# A Nanobody Interface on an HMA Domain-Containing Protein

The target was an HMA domain-containing protein from Bacteroidota, possibly one domain of a longer chain: MAQQIKLKTNVKCGACVTAITPAMNALNASHWEVDLKSPDRILTVEGETAAAEIMAALEKSGYKGESI

The starting binder was a nanobody, numbered sequentially along the chain: QVKLEESGGGLVQAGGSLRLSCAASGRSLDDYDYGWFRQTPGKERELVAAISSSGDYTHYADSVKGRFTISRDNAKSTVYLQMNSLKPEDTAVYYCAAVNEENLKEYWGPGTQVTVSS

This is the structural model for those sequences.
């Protein structure tokens, strides 16, 4: 039911998380978070959201994601 | 608590320059990432530039790359946005935001108007 997708990102800091939030909140996801302490800035998304939609949301906000 | 106040906005001709300042008080800058955001009426706020708490990482919106520079001066508890080669499209209210990396709590200034005439 809920699925978990992880992407490597270039989200670098808390203000960057703020910047992506409107696009990420528009996704059909039950939860999302960015691990700012990881070197790869791993974005985890839970719910019925495809990796392509997540990557598009990041691109809309000026960032990039890479499927793991 | 962090209190933020922007300054340096105003009216400028296209091709001109402005430097915005964001003065922070209440807590140390060392714990916070900073961003400059801008908003025009009827649109969502957009990120213009971001700088990490260490200063090691910066990010710029594509529309401002090469024209705007974000910097921070921890001794003065101030974050700057140097805006060069201004265009009418840069007209907006500019907001400074401080974001705690540990809990993502956001603090925002009241905003400063920048108007670029052609």
């Amino acid at each position: 039911m809920a699925q978990q997708i992880k992407l490597k990102t270039n989200v670098k800091c808390g203000a960057c998380v703020t910047a992506i939030t409107p696009a990420m909140n528009a996704l059909n996801a039950s939860h999302w978070e960015v691990d700012l302490k990881s070197p790869d800035r791993i974005l985890t998304v839970e719910g019925e959201t495809a990796a392509a939609e997540i990557m598009a949301a990041l691109e809309k906000s000026g960032y990039k994601g890479e499927s793991i | 608590q962090v209190k933020l106040e922007e300054s340096g906005g105003g009216l400028v001709q296209a091709g001109g320059s402005l430097r915005l300042s964001c003065a922070a008080s209440g807590r140390s800058l060392d714990d916070y990432d900073y961003g400059w955001f801008r908003q025009t009426p009827g649109k969502e706020r957009e990120l213009v530039a971001a700088i990490s708490s260490s200063g090691d990482y910066t990010h710029y919106a594509d529309s401002v790359k090469g024209r705007f520079t974000i910097s921070r001066d921890n001794a003065k508890s101030t974050v700057y946005l140097q805006m060069n080669s201004l265009k009418p499209e840069d007209t907006a209210v500019y907001y400074c935001a401080a974001v705690n990396e540990e809990n993502l709590k956001e603090y925002w200034g009241p905003g400063t108007q920048v108007t670029v005439s052609s």

The complexes described here, and every judgement of how well a design binds, were computed from predicted structures; nothing was measured.

## CDR1 and CDR2 against C13, G14 and Y63

Trial 1 combined D33F + I51M + H59M, one mutation in CDR1 and two in CDR2. The triple mutant was predicted to bind far worse than the starting design, which was kept. In that design, the binder's D33 packed on the target's C13 and G14 and its side chain hydrogen-bonded to the backbone of G14. I51 only grazed C13, and H59 packed on Y63. None of the three new side chains could be placed reliably. Phenylalanine cannot make the hydrogen bond that D33 made, which probably contributed, though the shares of the three mutations cannot be separated.

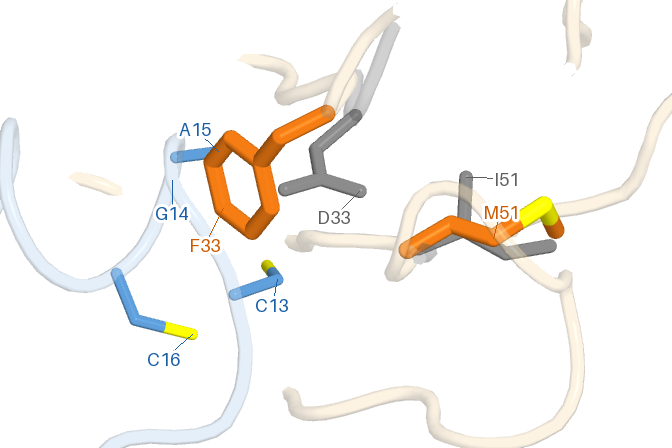
Close-up of D33F and I51M laid onto the earlier design's pose, with old side chains gray, new ones orange, and target residues C13, G14, A15 and C16 blue. In every panel, a dashed line is a polar contact in that particular model; the text goes by what most predictions agree on, which may be fewer bonds.

## CDR2 at K12 and R41, CDR3 at V17

Trial 2 paired Y57D in CDR2 with E102T in CDR3. Predicted binding was essentially unchanged, and the starting design remained the best design so far. Y57 had packed on the target's K12. D57 kept that contact and added a salt bridge with R41, while position 102 had no steady contact with either residue. The new charge pairing suits a basic patch, but it may have done no more than make up for the lost aromatic ring.

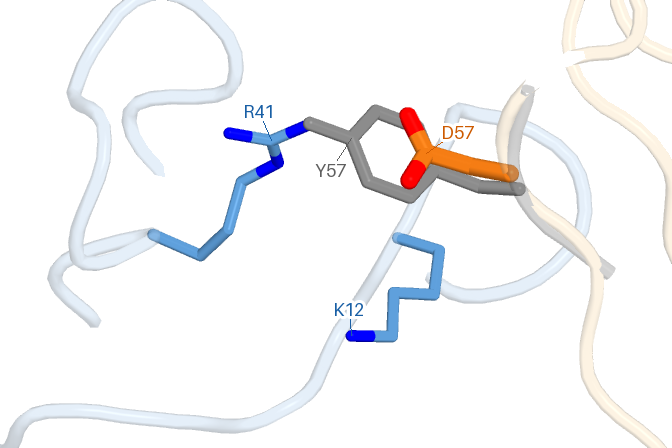
Close-up of Y57D, with target residues K12 and R41.

Trial 3 joined I51K in CDR2 to L104V in CDR3. The pair was predicted to diminish binding, so it was not carried forward. I51 had lightly touched C13, and L104 had packed on the target's V17; neither replacement settled into a dependable position. Valine is smaller than leucine and probably filled the space beside V17 less well, but I51K may equally have been to blame.

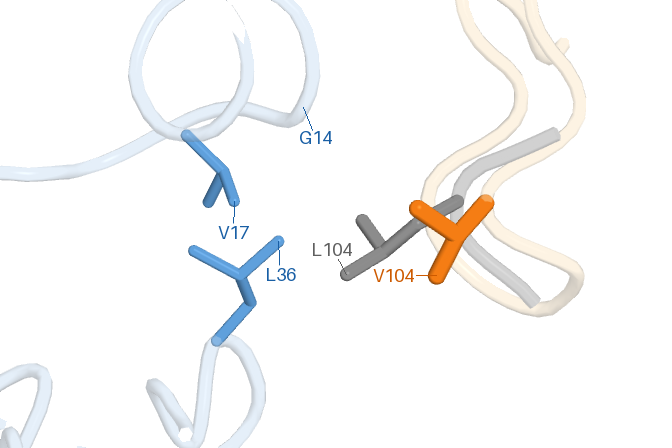
Close-up of L104V, with target residues G14, V17 and L36.

Trial 4 changed CDR3 alone, with E101D + L104E + E106A. It too was predicted to bind worse, and the starting design stood. E101 had made only loose contact with K12, C13, G14 and L36. L104 had packed on V17, and E106 had both packed on T18 and hydrogen-bonded to it. All three contacts became uncertain in the model. A charged glutamate is a poor match for the greasy V17, a likely part of the loss, although E106A also removed a group able to hydrogen-bond.

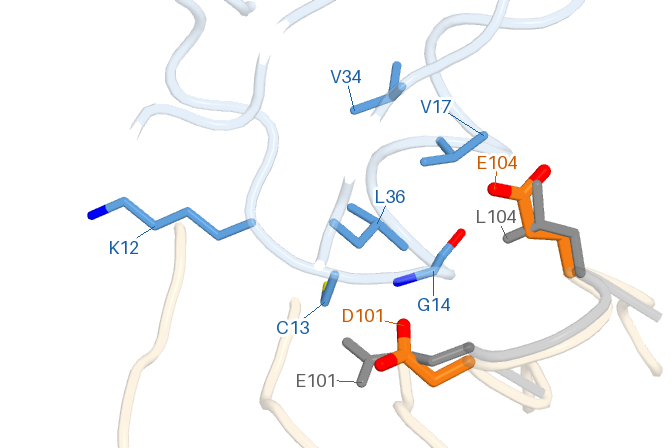
Close-up of L104E and E101D, with target residues K12, C13, G14, V17, V34 and L36.

Trial 5 combined Y34G in CDR1 with Y57F in CDR2. The prediction showed no real change, and the mutations were left out. Position 34 brushed A15 whether it held tyrosine or glycine. F57 packed on K12 as Y57 had, which suggests that the tyrosine's hydroxyl contributed little there.

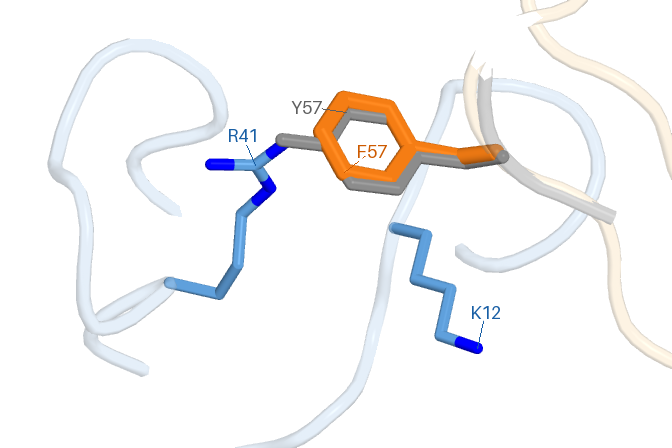
Close-up of Y57F, with target residues K12 and R41.

Trial 6 brought Y57D together with its CDR2 neighbor, T58I. This pair was predicted to boost binding and became the best design so far. D57 formed a salt bridge with R41 in place of Y57's packing on K12. The backbone hydrogen bond from T58 to K12 disappeared, leaving I58 in slight contact with that lysine, while the unchanged H59 now also packed on C16. Y57D had made no clear difference beside E102T, so the salt bridge alone may not account for the gain; T58I may have helped, but it was not tested by itself.

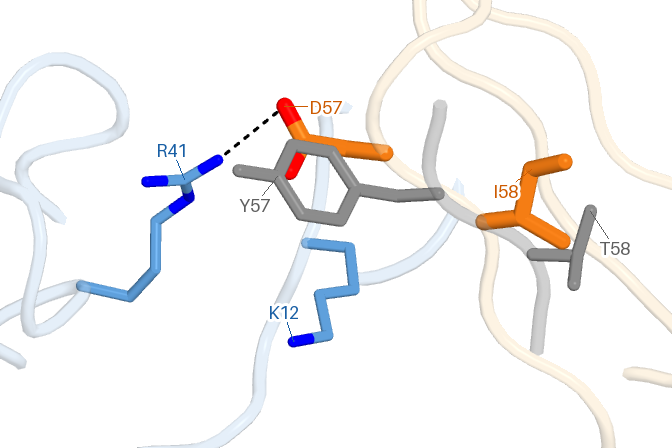
Close-up of Y57D and T58I, with target residues K12 and R41.

## CDR1 beside A15

Trial 7 introduced G35R in CDR1 and I58F in CDR2. The double mutant was predicted to bind far worse and was dropped. G35 had sat close to A15 with only light contact, and I58 had lightly touched K12. Neither new side chain had a trustworthy placement. Arginine puts a long, charged side chain where glycine had none, so crowding near A15 is a plausible cause, with I58F a possible contributor.

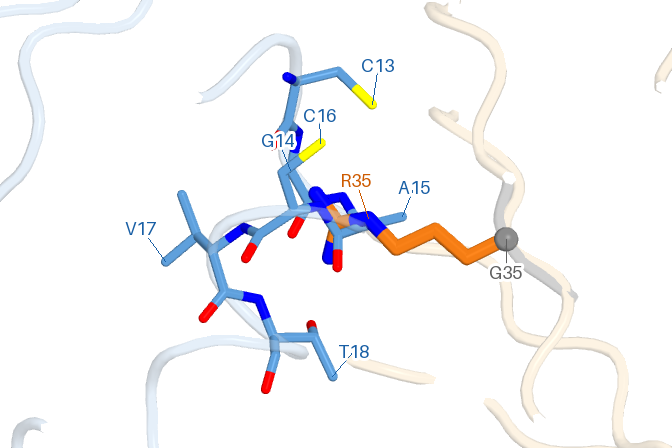
Close-up of G35R laid onto the earlier design's pose, with target residues C13, G14, A15, C16, V17 and T18.

Trial 8 combined G35V, I51L and L104F, one mutation in each CDR. Binding was predicted to fall sharply, and the design from trial 6 was retained. The earlier contacts were G35 lightly against A15, I51 lightly against C13, and L104 packed on V17; the model held none of them with confidence. Valine is far smaller than arginine but still adds bulk at position 35. The larger ring of F104 may also have fitted badly beside V17.

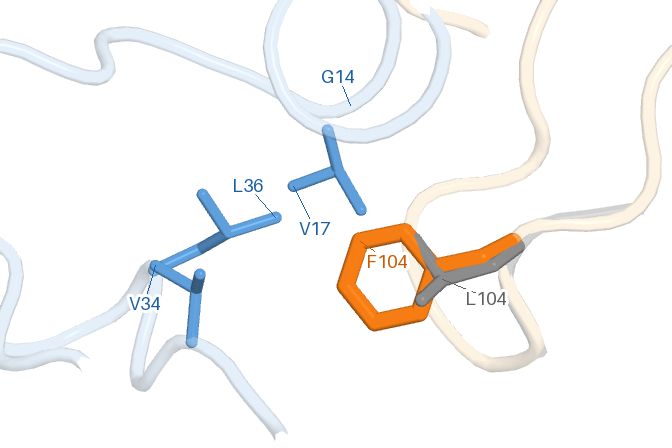
Close-up of L104F laid onto the earlier design's pose, with target residues G14, V17, V34 and L36.

Trial 9 made D33N in CDR1 and V99L + E101W in CDR3. This combination was predicted to be far worse, and nothing was carried forward. D33 had held C13 and G14, V99 had packed on G14 and A15, and E101 had packed on L36. All three replacements were left without a reliable position. Asparagine is nearly the size of aspartate but lacks its negative charge, which may matter at G14; the bulkier L99 and W101 prevent a firm assignment.

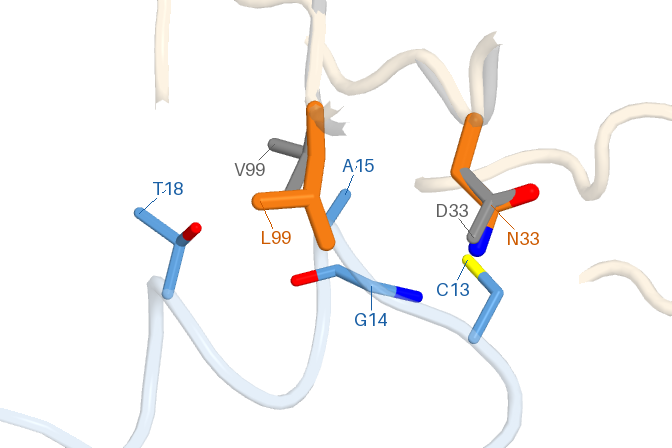
Close-up of D33N and V99L laid onto the earlier design's pose, with target residues C13, G14, A15 and T18.

## CDR3 at T18, CDR1 at A15

Trial 10 paired I51M in CDR2 with E106P in CDR3. The double mutant was predicted to bind better and became the best design so far. M51 touched C13 as lightly as I51 had. P106 kept the packing on T18 but gave up the hydrogen bond made by E106. The compact, nonpolar proline may therefore suit this spot without that bond, though the contacts do not show which mutation brought the gain. I51M had also been present in trial 1, so it was probably not the main cause of that loss.

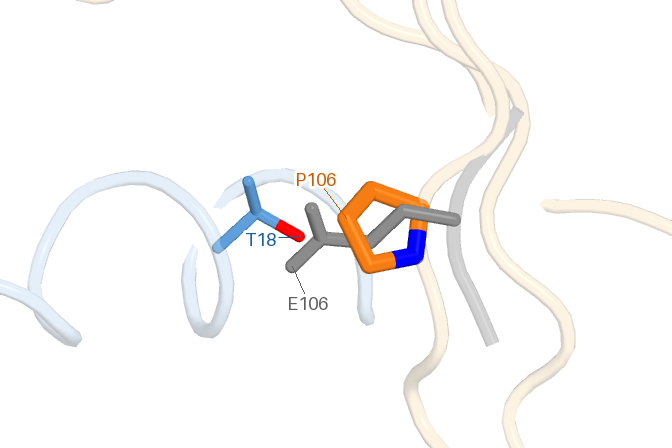
Close-up of E106P, with target residue T18.

Trial 11 combined Y34M in CDR1 with E102D in CDR3. It was predicted to bind about as well as before, and the best design so far was left as it was. M34 still only brushed A15, and position 102 remained without a steady target contact. With so little contact at either site, a flat result is unsurprising.

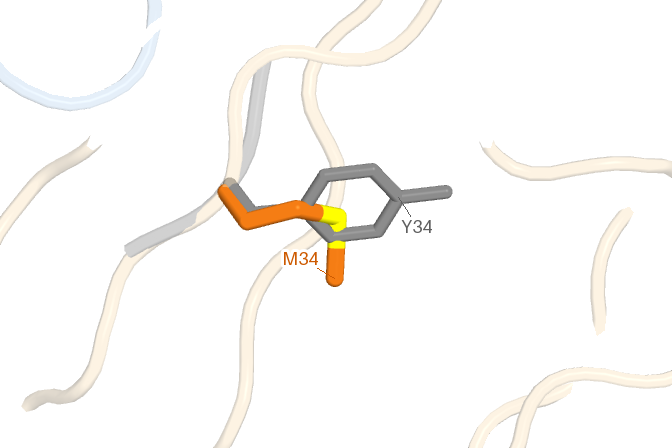
Close-up of Y34M, where no target residue is close enough to be drawn.

Trial 12 made G35K in CDR1 and P106S in CDR3. Predicted binding dropped steeply, and the pair was rejected. G35 had lain lightly against A15, while P106 had packed on T18; both replacements lost a dependable pose. Lysine, like arginine, adds a long side chain at position 35, and serine offers less nonpolar surface than proline. Either could have contributed.

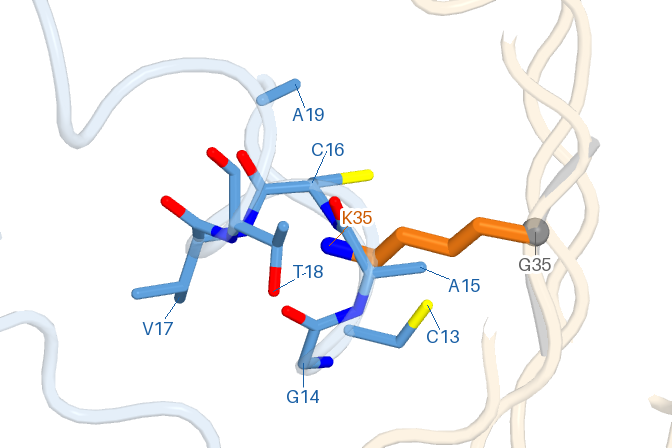
Close-up of G35K laid onto the earlier design's pose, with target residues C13, G14, A15, C16, V17, T18 and A19.

Trial 13 set G35L beside P106H. The result was again predicted to be far worse, and the design from trial 10 stayed in place. The light contact at A15 and the packing on T18 both became unreliable. Leucine carries no charge, so charge alone would not explain the repeated losses at position 35; added bulk is the simpler inference, with P106H as a possible second cause.

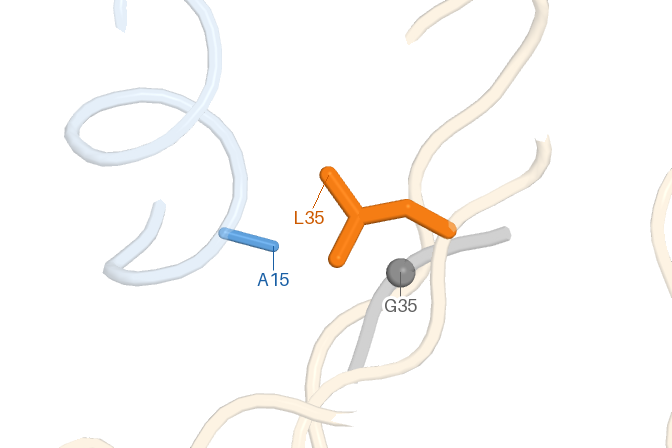
Close-up of G35L, with target residue A15.

## CDR3 across V17 and L36

Trial 14 joined S52Y in CDR2 to L104Q in CDR3. The pair was predicted to weaken binding greatly and was not kept. S52 had skimmed C13, and L104 had made loose contact with G14, V17, T18 and L36. Neither Y52 nor Q104 was placed with confidence. Glutamine is close to leucine in size but polar, a poorer match for V17 and L36, while tyrosine adds considerable bulk near C13.

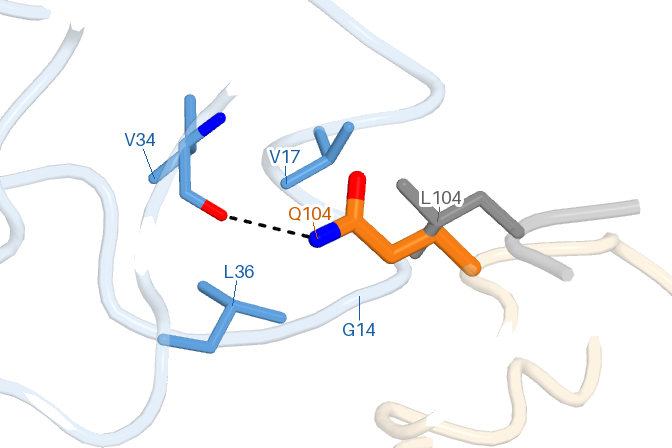
Close-up of L104Q, with target residues G14, V17, V34 and L36.

Trial 15 combined two CDR3 mutations, L104A + P106H. This design was also predicted to be far worse, leaving the best design so far unchanged. L104's loose contacts and P106's packing on T18 were no longer dependable. Alanine is nonpolar but much smaller than leucine, so lost bulk is a reasonable explanation at position 104, though P106H could have done similar harm.

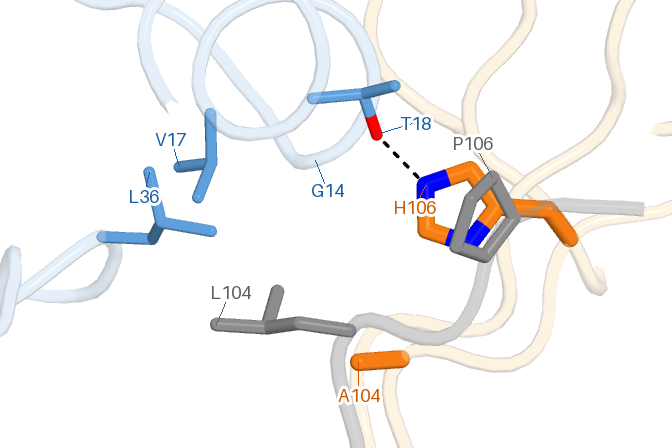
Close-up of P106H and L104A, with target residues G14, V17, T18 and L36.

Trial 16 brought together I58V in CDR2 and V99Y + L104V in CDR3. It was predicted to bind far worse and was discarded. I58 had touched K12 slightly, V99 had packed on G14 and A15, and L104 had rested loosely across its four neighbors. None of the replacements was positioned reliably. Tyrosine is much larger than V99 and may have been too big beside G14 and A15, but the trial does not separate it from the other two.

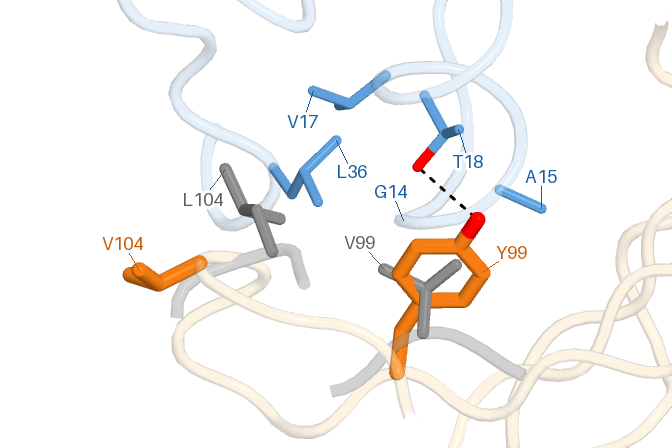
Close-up of V99Y and L104V, with target residues G14, A15, V17, T18 and L36.

Trial 17 made L29I in CDR1, S52G in CDR2 and E101T in CDR3. The triple mutant was predicted to boost binding and became the best design so far. Position 29 had no steady target contact before or after, and G52 still skimmed C13. T101 lost the packing that E101 had made on L36, while the unchanged D57 now packed on K12. A charged glutamate is a poor partner for greasy L36, so that loss may have cost little. The contacts do not otherwise explain the gain.

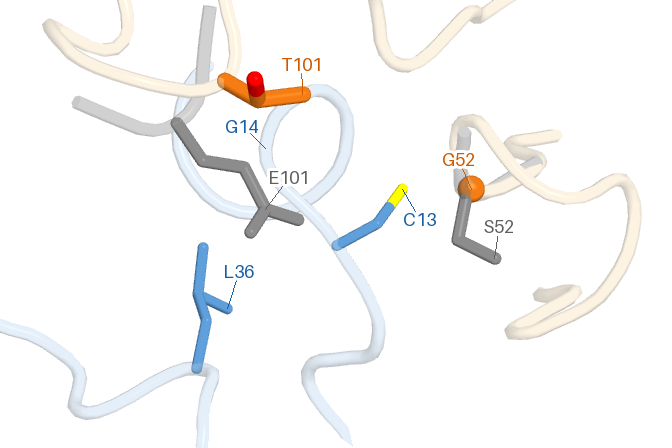
Close-up of E101T and S52G, with target residues C13, G14 and L36.

## CDR1 over C13, G14 and A15

Trial 18 paired D33N with G35W, both in CDR1. Binding was predicted to be far worse, and the design from trial 17 was kept. D33's packing on C13 and G14, its hydrogen bond to the backbone of G14, and G35's light touch on A15 all lost their reliable placement. Tryptophan adds a very large side chain where glycine had none, a likely source of trouble, while D33N again removed a negative charge.

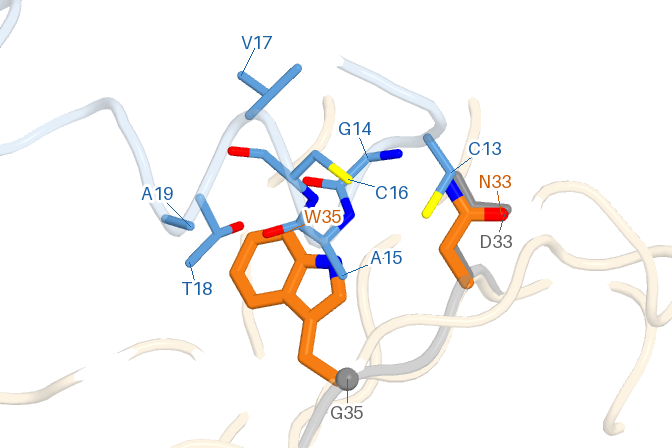
Close-up of D33N and G35W laid onto the earlier design's pose, with target residues C13, G14, A15, C16, V17, T18 and A19.

The best design overall was the one from trial 17, carrying L29I, I51M, S52G, Y57D, T58I, E101T and E106P. It was predicted to bind far better than the starting design, with moderate confidence in its modelled interface: QVKLEESGGGLVQAGGSLRLSCAASGRSIDDYDYGWFRQTPGKERELVAAMGSSGDDIHYADSVKGRFTISRDNAKSTVYLQMNSLKPEDTAVYYCAAVNTENLKPYWGPGTQVTVSS

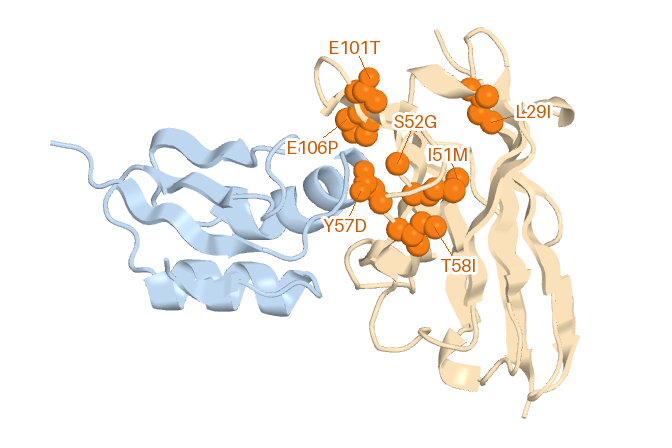
The whole final complex, with the target pale blue, the binder pale orange, and side chains that differ from the start shown as orange spheres.

## What this target wants from a binder

The predictions favor a compact, largely nonpolar surface over C13 to A19, flanked by acidic groups. At position 33 they favor keeping aspartate, which packs on C13 and G14 and hydrogen-bonds to the backbone of G14; phenylalanine and asparagine both appeared only in losing combinations. Position 35, beside A15, is best left as glycine. Arginine, valine, lysine, leucine and tryptophan all coincided with large predicted losses, though always alongside other mutations.

In CDR3, leucine is favored at 104, against V17. Smaller, larger, polar and charged replacements all accompanied losses, but none was tested alone. Valine at 99 suits G14 and A15 better than anything tried, with leucine and tyrosine seen only in poor combinations. Proline at 106 keeps the packing on T18, and the predictions give no support for serine or histidine there. The unchanged framework residues F37, L47 and W108 complete this nonpolar surface against T18 and A19.

In CDR2, aspartate at 57 can pair with R41 and pack on K12, but its benefit appeared only alongside T58I. H59, which packs on K12, C16 and Y63 in the final model, is worth keeping, although its only replacement was tested in a triple mutant. Positions 34 and 102 seem tolerant and offer little leverage. The main things to avoid are added bulk beside A15, polar or charged groups against V17, and the loss of the aspartate at G14.